Q: A tryptophan sits on a loop of the target, a PhiE125 gp8 family phage protein from Hyphomicrobiales. How does a minibinder meet the surface around it?

The target is: MPAVLLTAPAAEPLGLADAKAYLRLEHDAEDDLVLALIASARDTVERLTRRVLVAQRWRLDAAAPADGVIALKPRPVRDVEEVRVRRPDGGLDAVDPADWRFDWAAERLTLLRPPPVGRIVEIDMACGYGAPEEIPESLRLALRRLVADGFERRSASDGPPADVAGLLAPYRELRL

The starting binder is: MSDPEDEQERRWEERHEEFWEAKQALMRYYWKSDRKLYRELRQLFLNVRETVEERMELLEEFIREHG

The predicted pose of the binder on its target:
Amino acid sequence: MPAVLLTAPAAEPLGLADAKAYLRLEHDAEDDLVLALIASARDTVERLTRRVLVAQRWRLDAAAPADGVIALKPRPVRDVEEVRVRRPDGGLDAVDPADWRFDWAAERLTLLRPPPVGRIVEIDMACGYGAPEEIPESLRLALRRLVADGFERRSASDGPPADVAGLLAPYRELRL
Amino acid sequence: MSDPEDEQERRWEERHEEFWEAKQALMRYYWKSDRKLYRELRQLFLNVRETVEERMELLEEFIREHG
Repeated sequence: MPAVLLTAPAAEPLGLADAKAYLRLEHDAEDDLVLALIASARDTVERLTRRVLVAQRWRLDAAAPADGVIALKPRPVRDVEEVRVRRPDGGLDAVDPADWRFDWAAERLTLLRPPPVGRIVEIDMACGYGAPEEIPESLRLALRRLVADGFERRSASDGPPADVAGLLAPYRELRL
Repeated sequence: MSDPEDEQERRWEERHEEFWEAKQALMRYYWKSDRKLYRELRQLFLNVRETVEERMELLEEFIREHG
């Protein structure tokens, strides 16, 4: 199911000042390197956990299943904003909010009046944990550890250090 | 006894679900009664920087203004 970014996050999950404090840097000479390491750390965490961290908006396009149940991604989903069904003529119909619901525990959308199987359903969502301070502590620590590891090595690593892999493990999804 | 991180995630989910339930009740109401207000309410929350607490405050203000 393709997902399209609608609104990019407004900030990195780890701020420059916070990263420099963790590194004990008291000067600005390496700010460009630290910023690049922050972006790399974010990318690593998001790829390995299949989660997005800072609040952002996505559209998911899904083919309607027979049971009307659609698994939502990227995780975590913090709001389902609107559901639309694509007509055969290419137009879009917004679905009555009474005709769908969101299961918070399962992160699934249920269409109570499912369209014909295979009809494209567009789902606009708010994703991510919210502000950077709302990101789970283990993920925030993983970001700092990745930045510190990259700073000491001055290069990309073969994969996350063992301590980072442990921090990420509870949040990882298995590939199918 | 729960893991502190499990409790943090549960609390995060509870706060967002509370907001979402209140917003959806209004969305269902305005869908039938006033599609202009439905669209205005939907647009109110497109700012992704807001905390769930700020979103709840915006929802309450919207209710005061439009009844």

A: The binder's first helix runs past that tryptophan, target Trp104, while its second helix and the following loop rest on neighboring strands. Every structure and outcome here is computed, and nothing is measured.

Q: The first trial changes lysine 32 to arginine, in the binder's first helix. What happens?

A: The mutation is predicted to be neutral. Both positive side chains only graze target Asp96, and Lys32 stays.

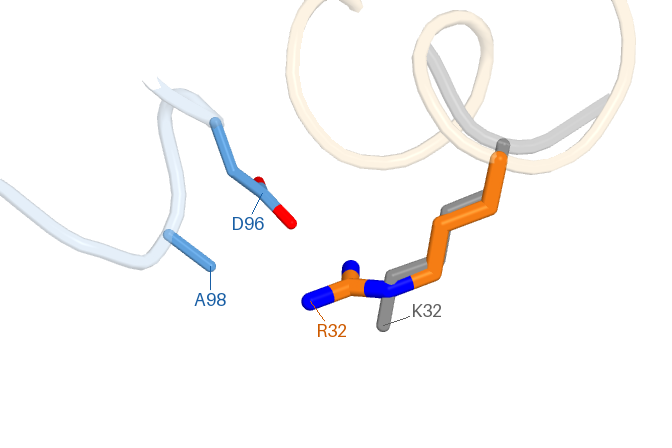
Lysine 32 to arginine near target Asp96 and Ala98, with the old side chain gray, the new orange and target residues blue. In every panel, a dashed line is a polar contact in that particular model; only those that persist from model to model count as bonds in the text.

Q: What about glutamine 24 to methionine in that helix, with glutamate 50 to aspartate in the loop?

A: The pair is predicted to boost binding, and both enter the running best. Met24 keeps glutamine's contact with target Trp100 and adds Pro97, whose backbone gains a hydrogen bond from binder Arg28. Asp50 preserves the backbone hydrogen bond to target Arg78. Nonpolar methionine plausibly suits those rings, but neither mutation is tested alone.

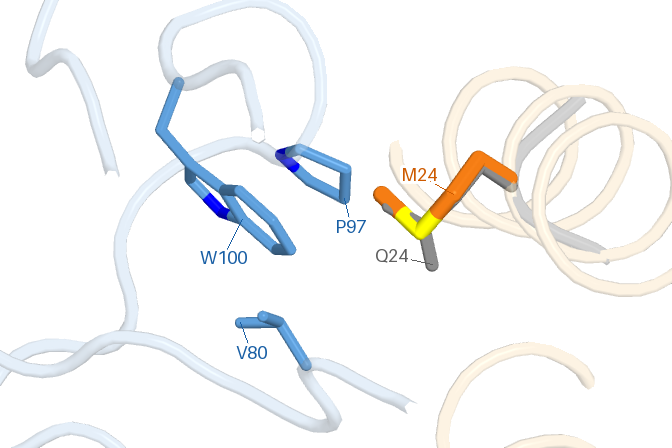
Glutamine 24 to methionine beside target Val80, Pro97 and Trp100.

Q: And phenylalanine 19 to tyrosine, in the first helix?

A: Computed binding goes down sharply. Either ring only brushes target Asp79, so local contacts don't explain it. Elsewhere, binder Glu5 and Trp12 lose hydrogen bonds to the target backbone, and Trp12 trades target Pro76 for Trp104.

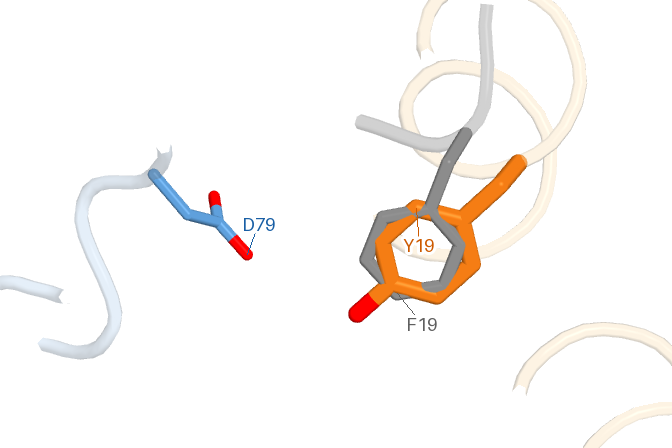
Phenylalanine 19 to tyrosine near target Asp79.

Q: How does valine 52 to tryptophan fare, in the third helix?

A: It brings a predicted loss. Valine hardly reaches target Arg78, whereas tryptophan lies against Arg78 and Glu134. However, binder Glu5 and Trp12 again lose bonds to the target backbone, so the added bulk may cost contacts elsewhere.

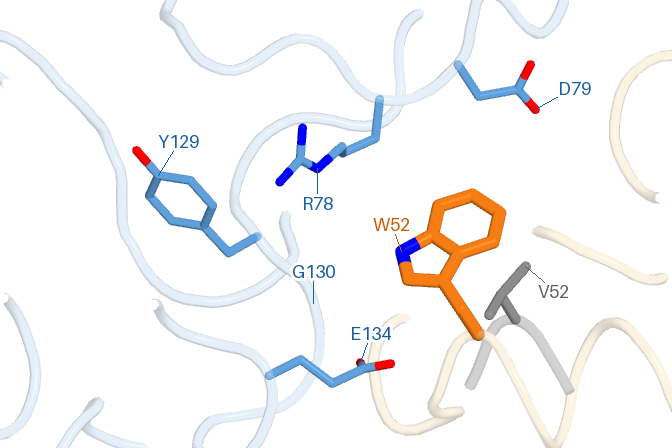
Valine 52 to tryptophan among target Arg78, Tyr129 and Glu134.

Q: What of glutamate 9 to threonine in the first helix, plus phenylalanine 45 to glutamate in the second?

A: This design is far less likely to bind, by the model, and has no reliable placement. Glu9 hydrogen-bonds to target Tyr171, which threonine may not reach. Phe45 skims target Glu81, which glutamate could repel. Either mutation could be responsible.

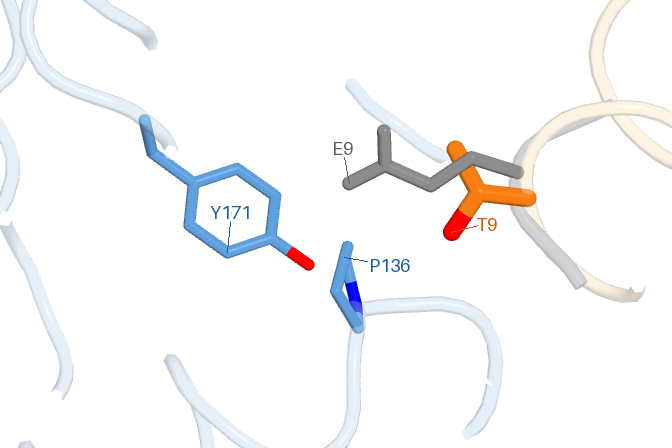
Glutamate 9 to threonine, overlaid on the earlier pose, near target Pro136 and Tyr171.

Q: And glutamate 13 to methionine, in the first helix?

A: Computed binding is essentially unchanged, so Glu13 remains. Both side chains lean on target Trp104, suggesting that this contact doesn't depend on charge.

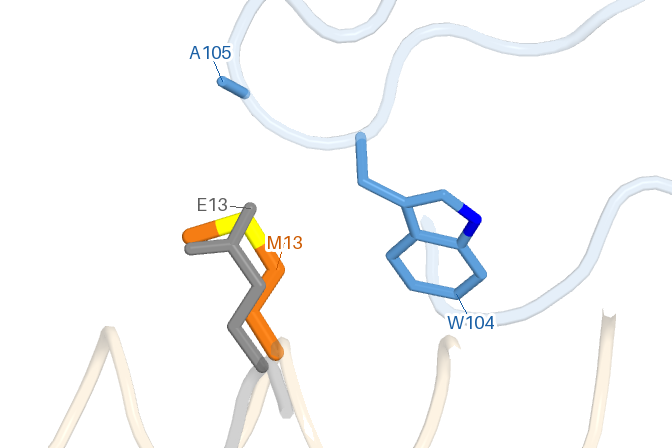
Glutamate 13 to methionine beside target Trp104 and Ala105.

Q: In the same helix, what follows from tryptophan 12 to glutamine with methionine 24 to isoleucine?

A: A large predicted loss follows, leaving the binder's position uncertain. Trp12 rests against target Pro76, Arg78 and Tyr129 and hydrogen-bonds to the Tyr129 backbone. Glutamine lacks that broad ring, and branched isoleucine may fit target Pro97 and Trp100 less well than methionine. Their effects can't be separated.

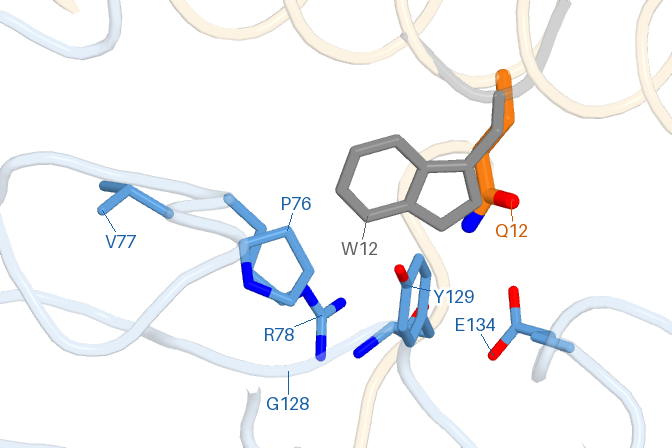
Tryptophan 12 to glutamine, overlaid on the earlier pose, near target Pro76, Arg78 and Tyr129.

Q: What about glutamate 17 to phenylalanine in the first helix, with valine 48 to threonine in the loop?

A: They are predicted to be strongly deleterious. In the running best, Glu17 meets target Trp104, and Val48 nestles among Thr7, Ala55, Gln56 and Arg57. The variant docks differently, with Phe17 on a nonpolar patch around target Leu48 and Pro160, and Thr48's backbone bonded to target Arg47. Exposing an aromatic ring may favor a competing site.

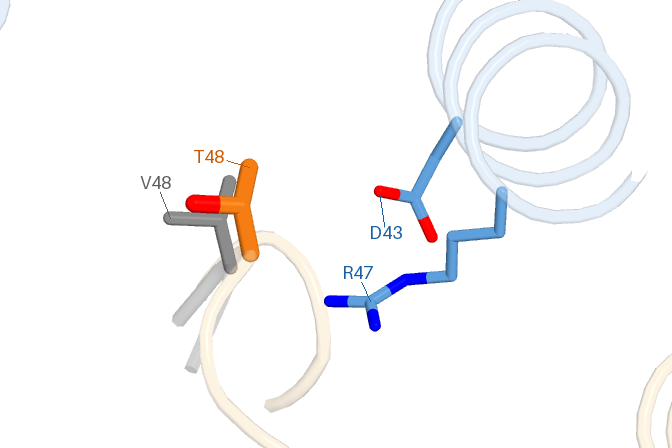
Valine 48 to threonine near target Asp43 and Arg47, with the old binder overlaid on the new pose.

Q: And aspartate 50 to glutamine with valine 52 to tyrosine, where the loop joins the third helix?

A: Together they are predicted to diminish binding greatly. The backbone bond to target Arg78 disappears, and neither new residue holds a consistent contact. Binder Trp12 also slips off target Pro76 and Tyr129, suggesting a wider disturbance.

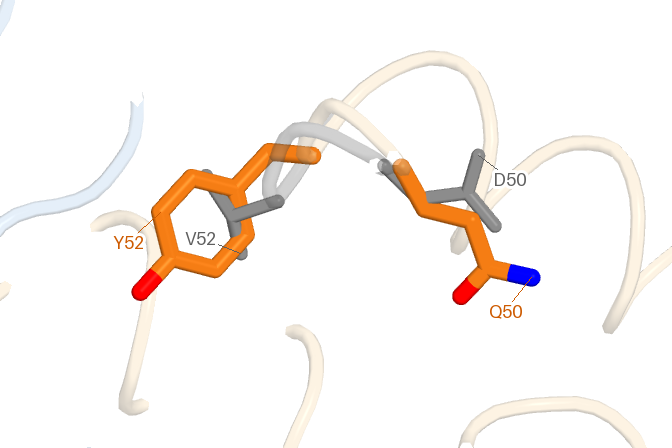
Aspartate 50 to glutamine and valine 52 to tyrosine, with no target residue close enough to draw.

Q: What does arginine 49 to phenylalanine do in the loop?

A: Computed binding goes down. Both residues touch target Ala10, but binder Arg15 loses a salt bridge to target Glu134, so the cost may be indirect.

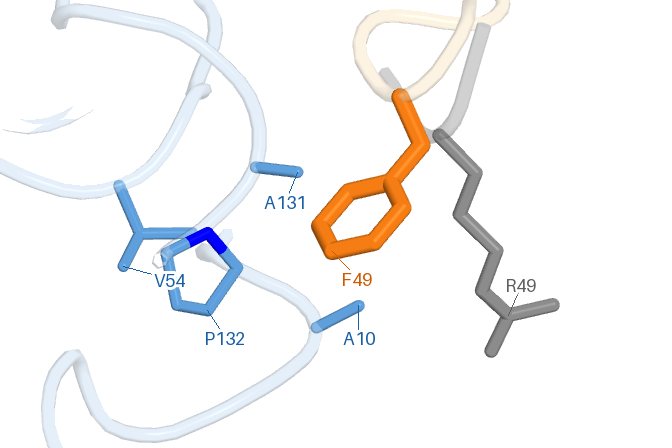
Arginine 49 to phenylalanine near target Ala10, Val54, Ala131 and Pro132.

Q: And lysine 23 to valine, in the first helix?

A: The predicted loss is large, and no dependable pose emerges. Lys23 forms a salt bridge with target Asp79 and a hydrogen bond to the Val80 backbone. Valine's short, uncharged side chain can supply neither, which probably explains the result.

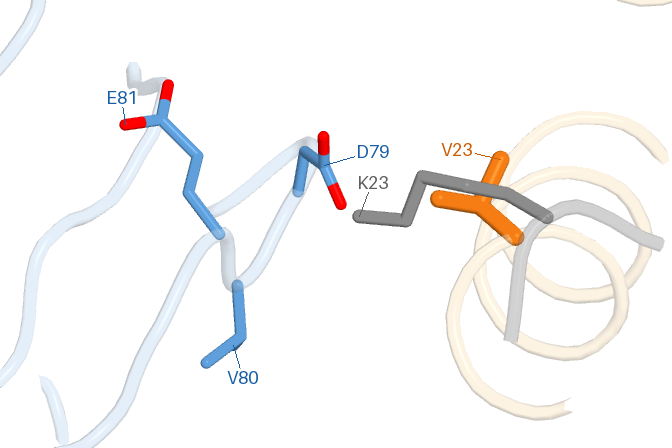
Lysine 23 to valine, overlaid on the earlier pose, beside target Asp79, Val80 and Glu81.

Q: How do tyrosine 38 to asparagine and arginine 42 to glutamine fare, in the second helix?

A: Computed binding falls steeply, with no clear docking arrangement. Tyr38 hydrogen-bonds to target Glu82 and touches Pro97, while Arg42 forms a salt bridge with Glu82. Shorter, neutral replacements probably weaken that grip, though their individual shares are unknown.

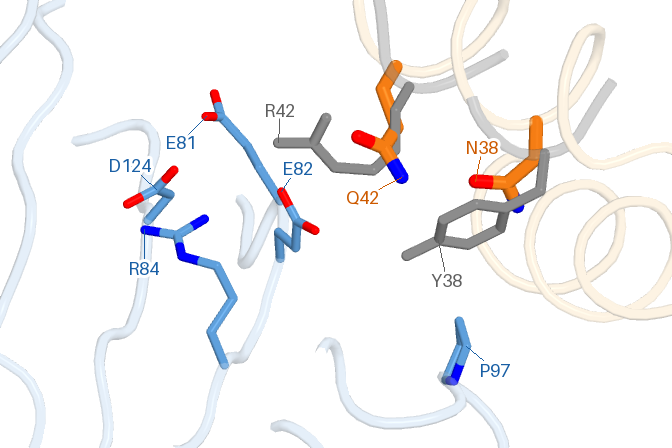
Tyrosine 38 to asparagine and arginine 42 to glutamine near target Glu82, Arg84 and Pro97.

Q: What about glutamate 5 to proline in the first helix, with aspartate 50 to proline in the loop?

A: The combination is predicted to be deleterious. Glu5 hydrogen-bonds to target Glu137, Ser138 and Tyr171, whereas Pro5, lacking a carboxylate, merely rests on Pro170 and Tyr171. Pro50 keeps the backbone bond to target Arg78 and adds Ala131, but binder Val48 leaves target Thr7, Ala55 and Gln56. Either region could account for the loss.

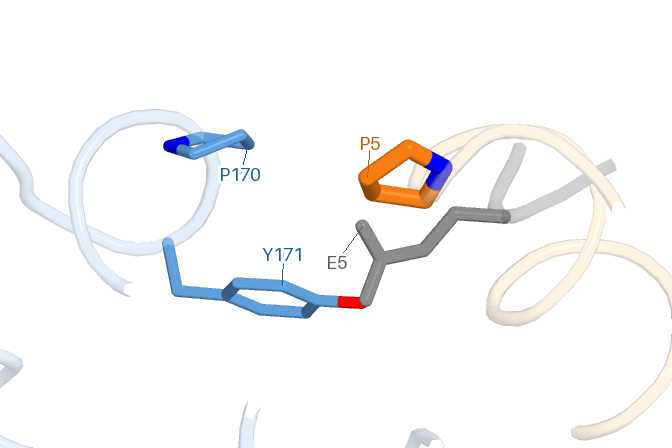
Glutamate 5 to proline near target Pro170 and Tyr171, with the old binder overlaid on the new pose.

Q: And phenylalanine 19 to leucine, in the first helix?

A: By the model, this variant is much less likely to bind. The faint contact with target Asp79 fades, and binder Glu5 and Trp12 lose contacts, although Trp20 gains a hydrogen bond to Asp79. Given tyrosine's similar result, phenylalanine may help position the binder's own helices.

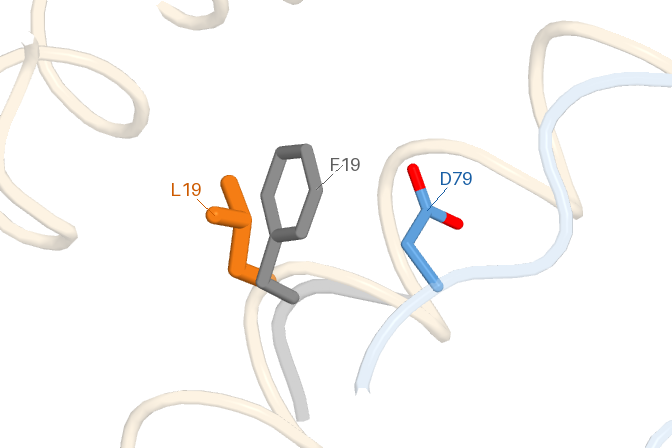
Phenylalanine 19 to leucine near target Asp79.

Q: Next door, what does tryptophan 20 to phenylalanine do?

A: It yields a predicted gain and joins the running best. Trp20 lies on target Asp79, Phe102 and Trp104. Phe20 keeps the aromatic partners and exchanges Asp79 for Val80 and Trp100, so the smaller ring seems to fit this nonpolar patch better. Binder Glu5 also picks up target Pro136.

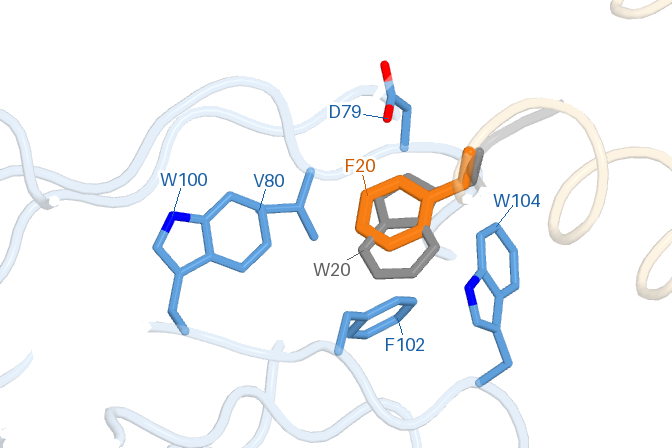
Tryptophan 20 to phenylalanine among target Asp79, Val80, Trp100, Phe102 and Trp104.

Q: And phenylalanine 20 to leucine?

A: That is predicted to diminish binding. Leucine retains target Phe102 and Trp104 but touches Asp79 instead of Val80 and Trp100, and binder Glu5 loses bonds to the target backbone. Shape apparently matters here as well as hydrophobicity.

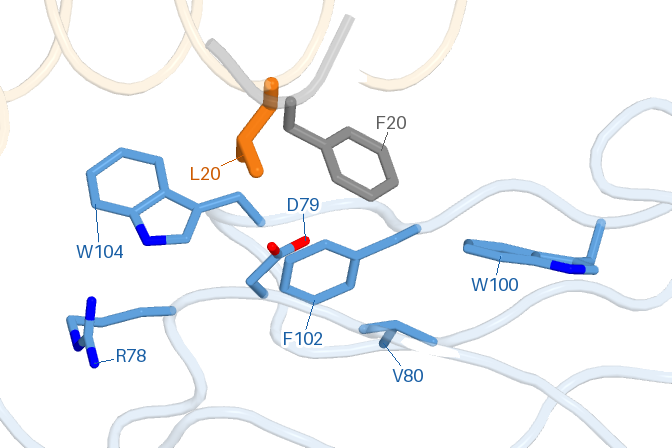
Phenylalanine 20 to leucine among target Asp79, Val80, Trp100, Phe102 and Trp104.

Q: Which design comes out best overall?

A: The one carrying Phe20, Met24 and Asp50, which has a confidently modelled interface and is predicted to bind better than the start.

Its sequence is: MSDPEDEQERRWEERHEEFFEAKMALMRYYWKSDRKLYRELRQLFLNVRDTVEERMELLEEFIREHG

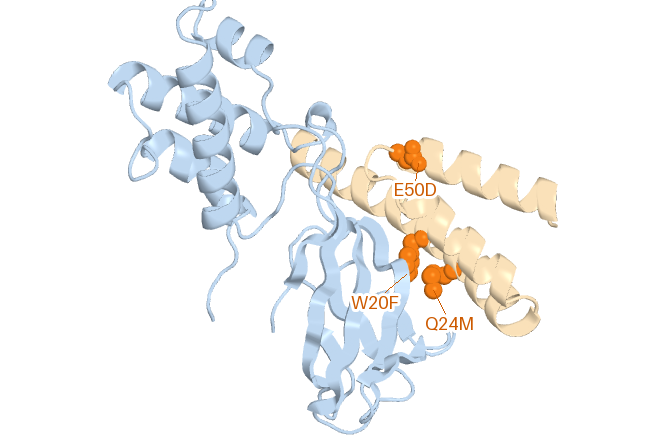
The whole final complex, with the target pale blue, the binder pale orange and side chains that differ from the start as orange spheres.

Q: So what does this target want from a binder?

A: The predictions favor phenylalanine at binder position 20, against target Val80, Trp100, Phe102 and Trp104, and a long, positive side chain at 23 for target Asp79. They also favor keeping binder Phe19, Arg49 and Val52, despite their sparse contacts.

Paired mutations give less certain support to binder Trp12's broad ring on target Pro76 and Tyr129, flexible, nonpolar Met24 on Pro97 and Trp100, and compact Val48 beside Ala55. The same holds for the polar contacts: binder Glu5 with target Ser138, Tyr38 and Arg42 with Glu82, and Asp50's backbone with Arg78.

Binder positions 13 and 32 tolerate the replacements tried. The predictions discourage removing charged partners of the target's acidic residues, adding bulk at 52, and gaining local contacts at the expense of those made by binder Glu5 and Trp12.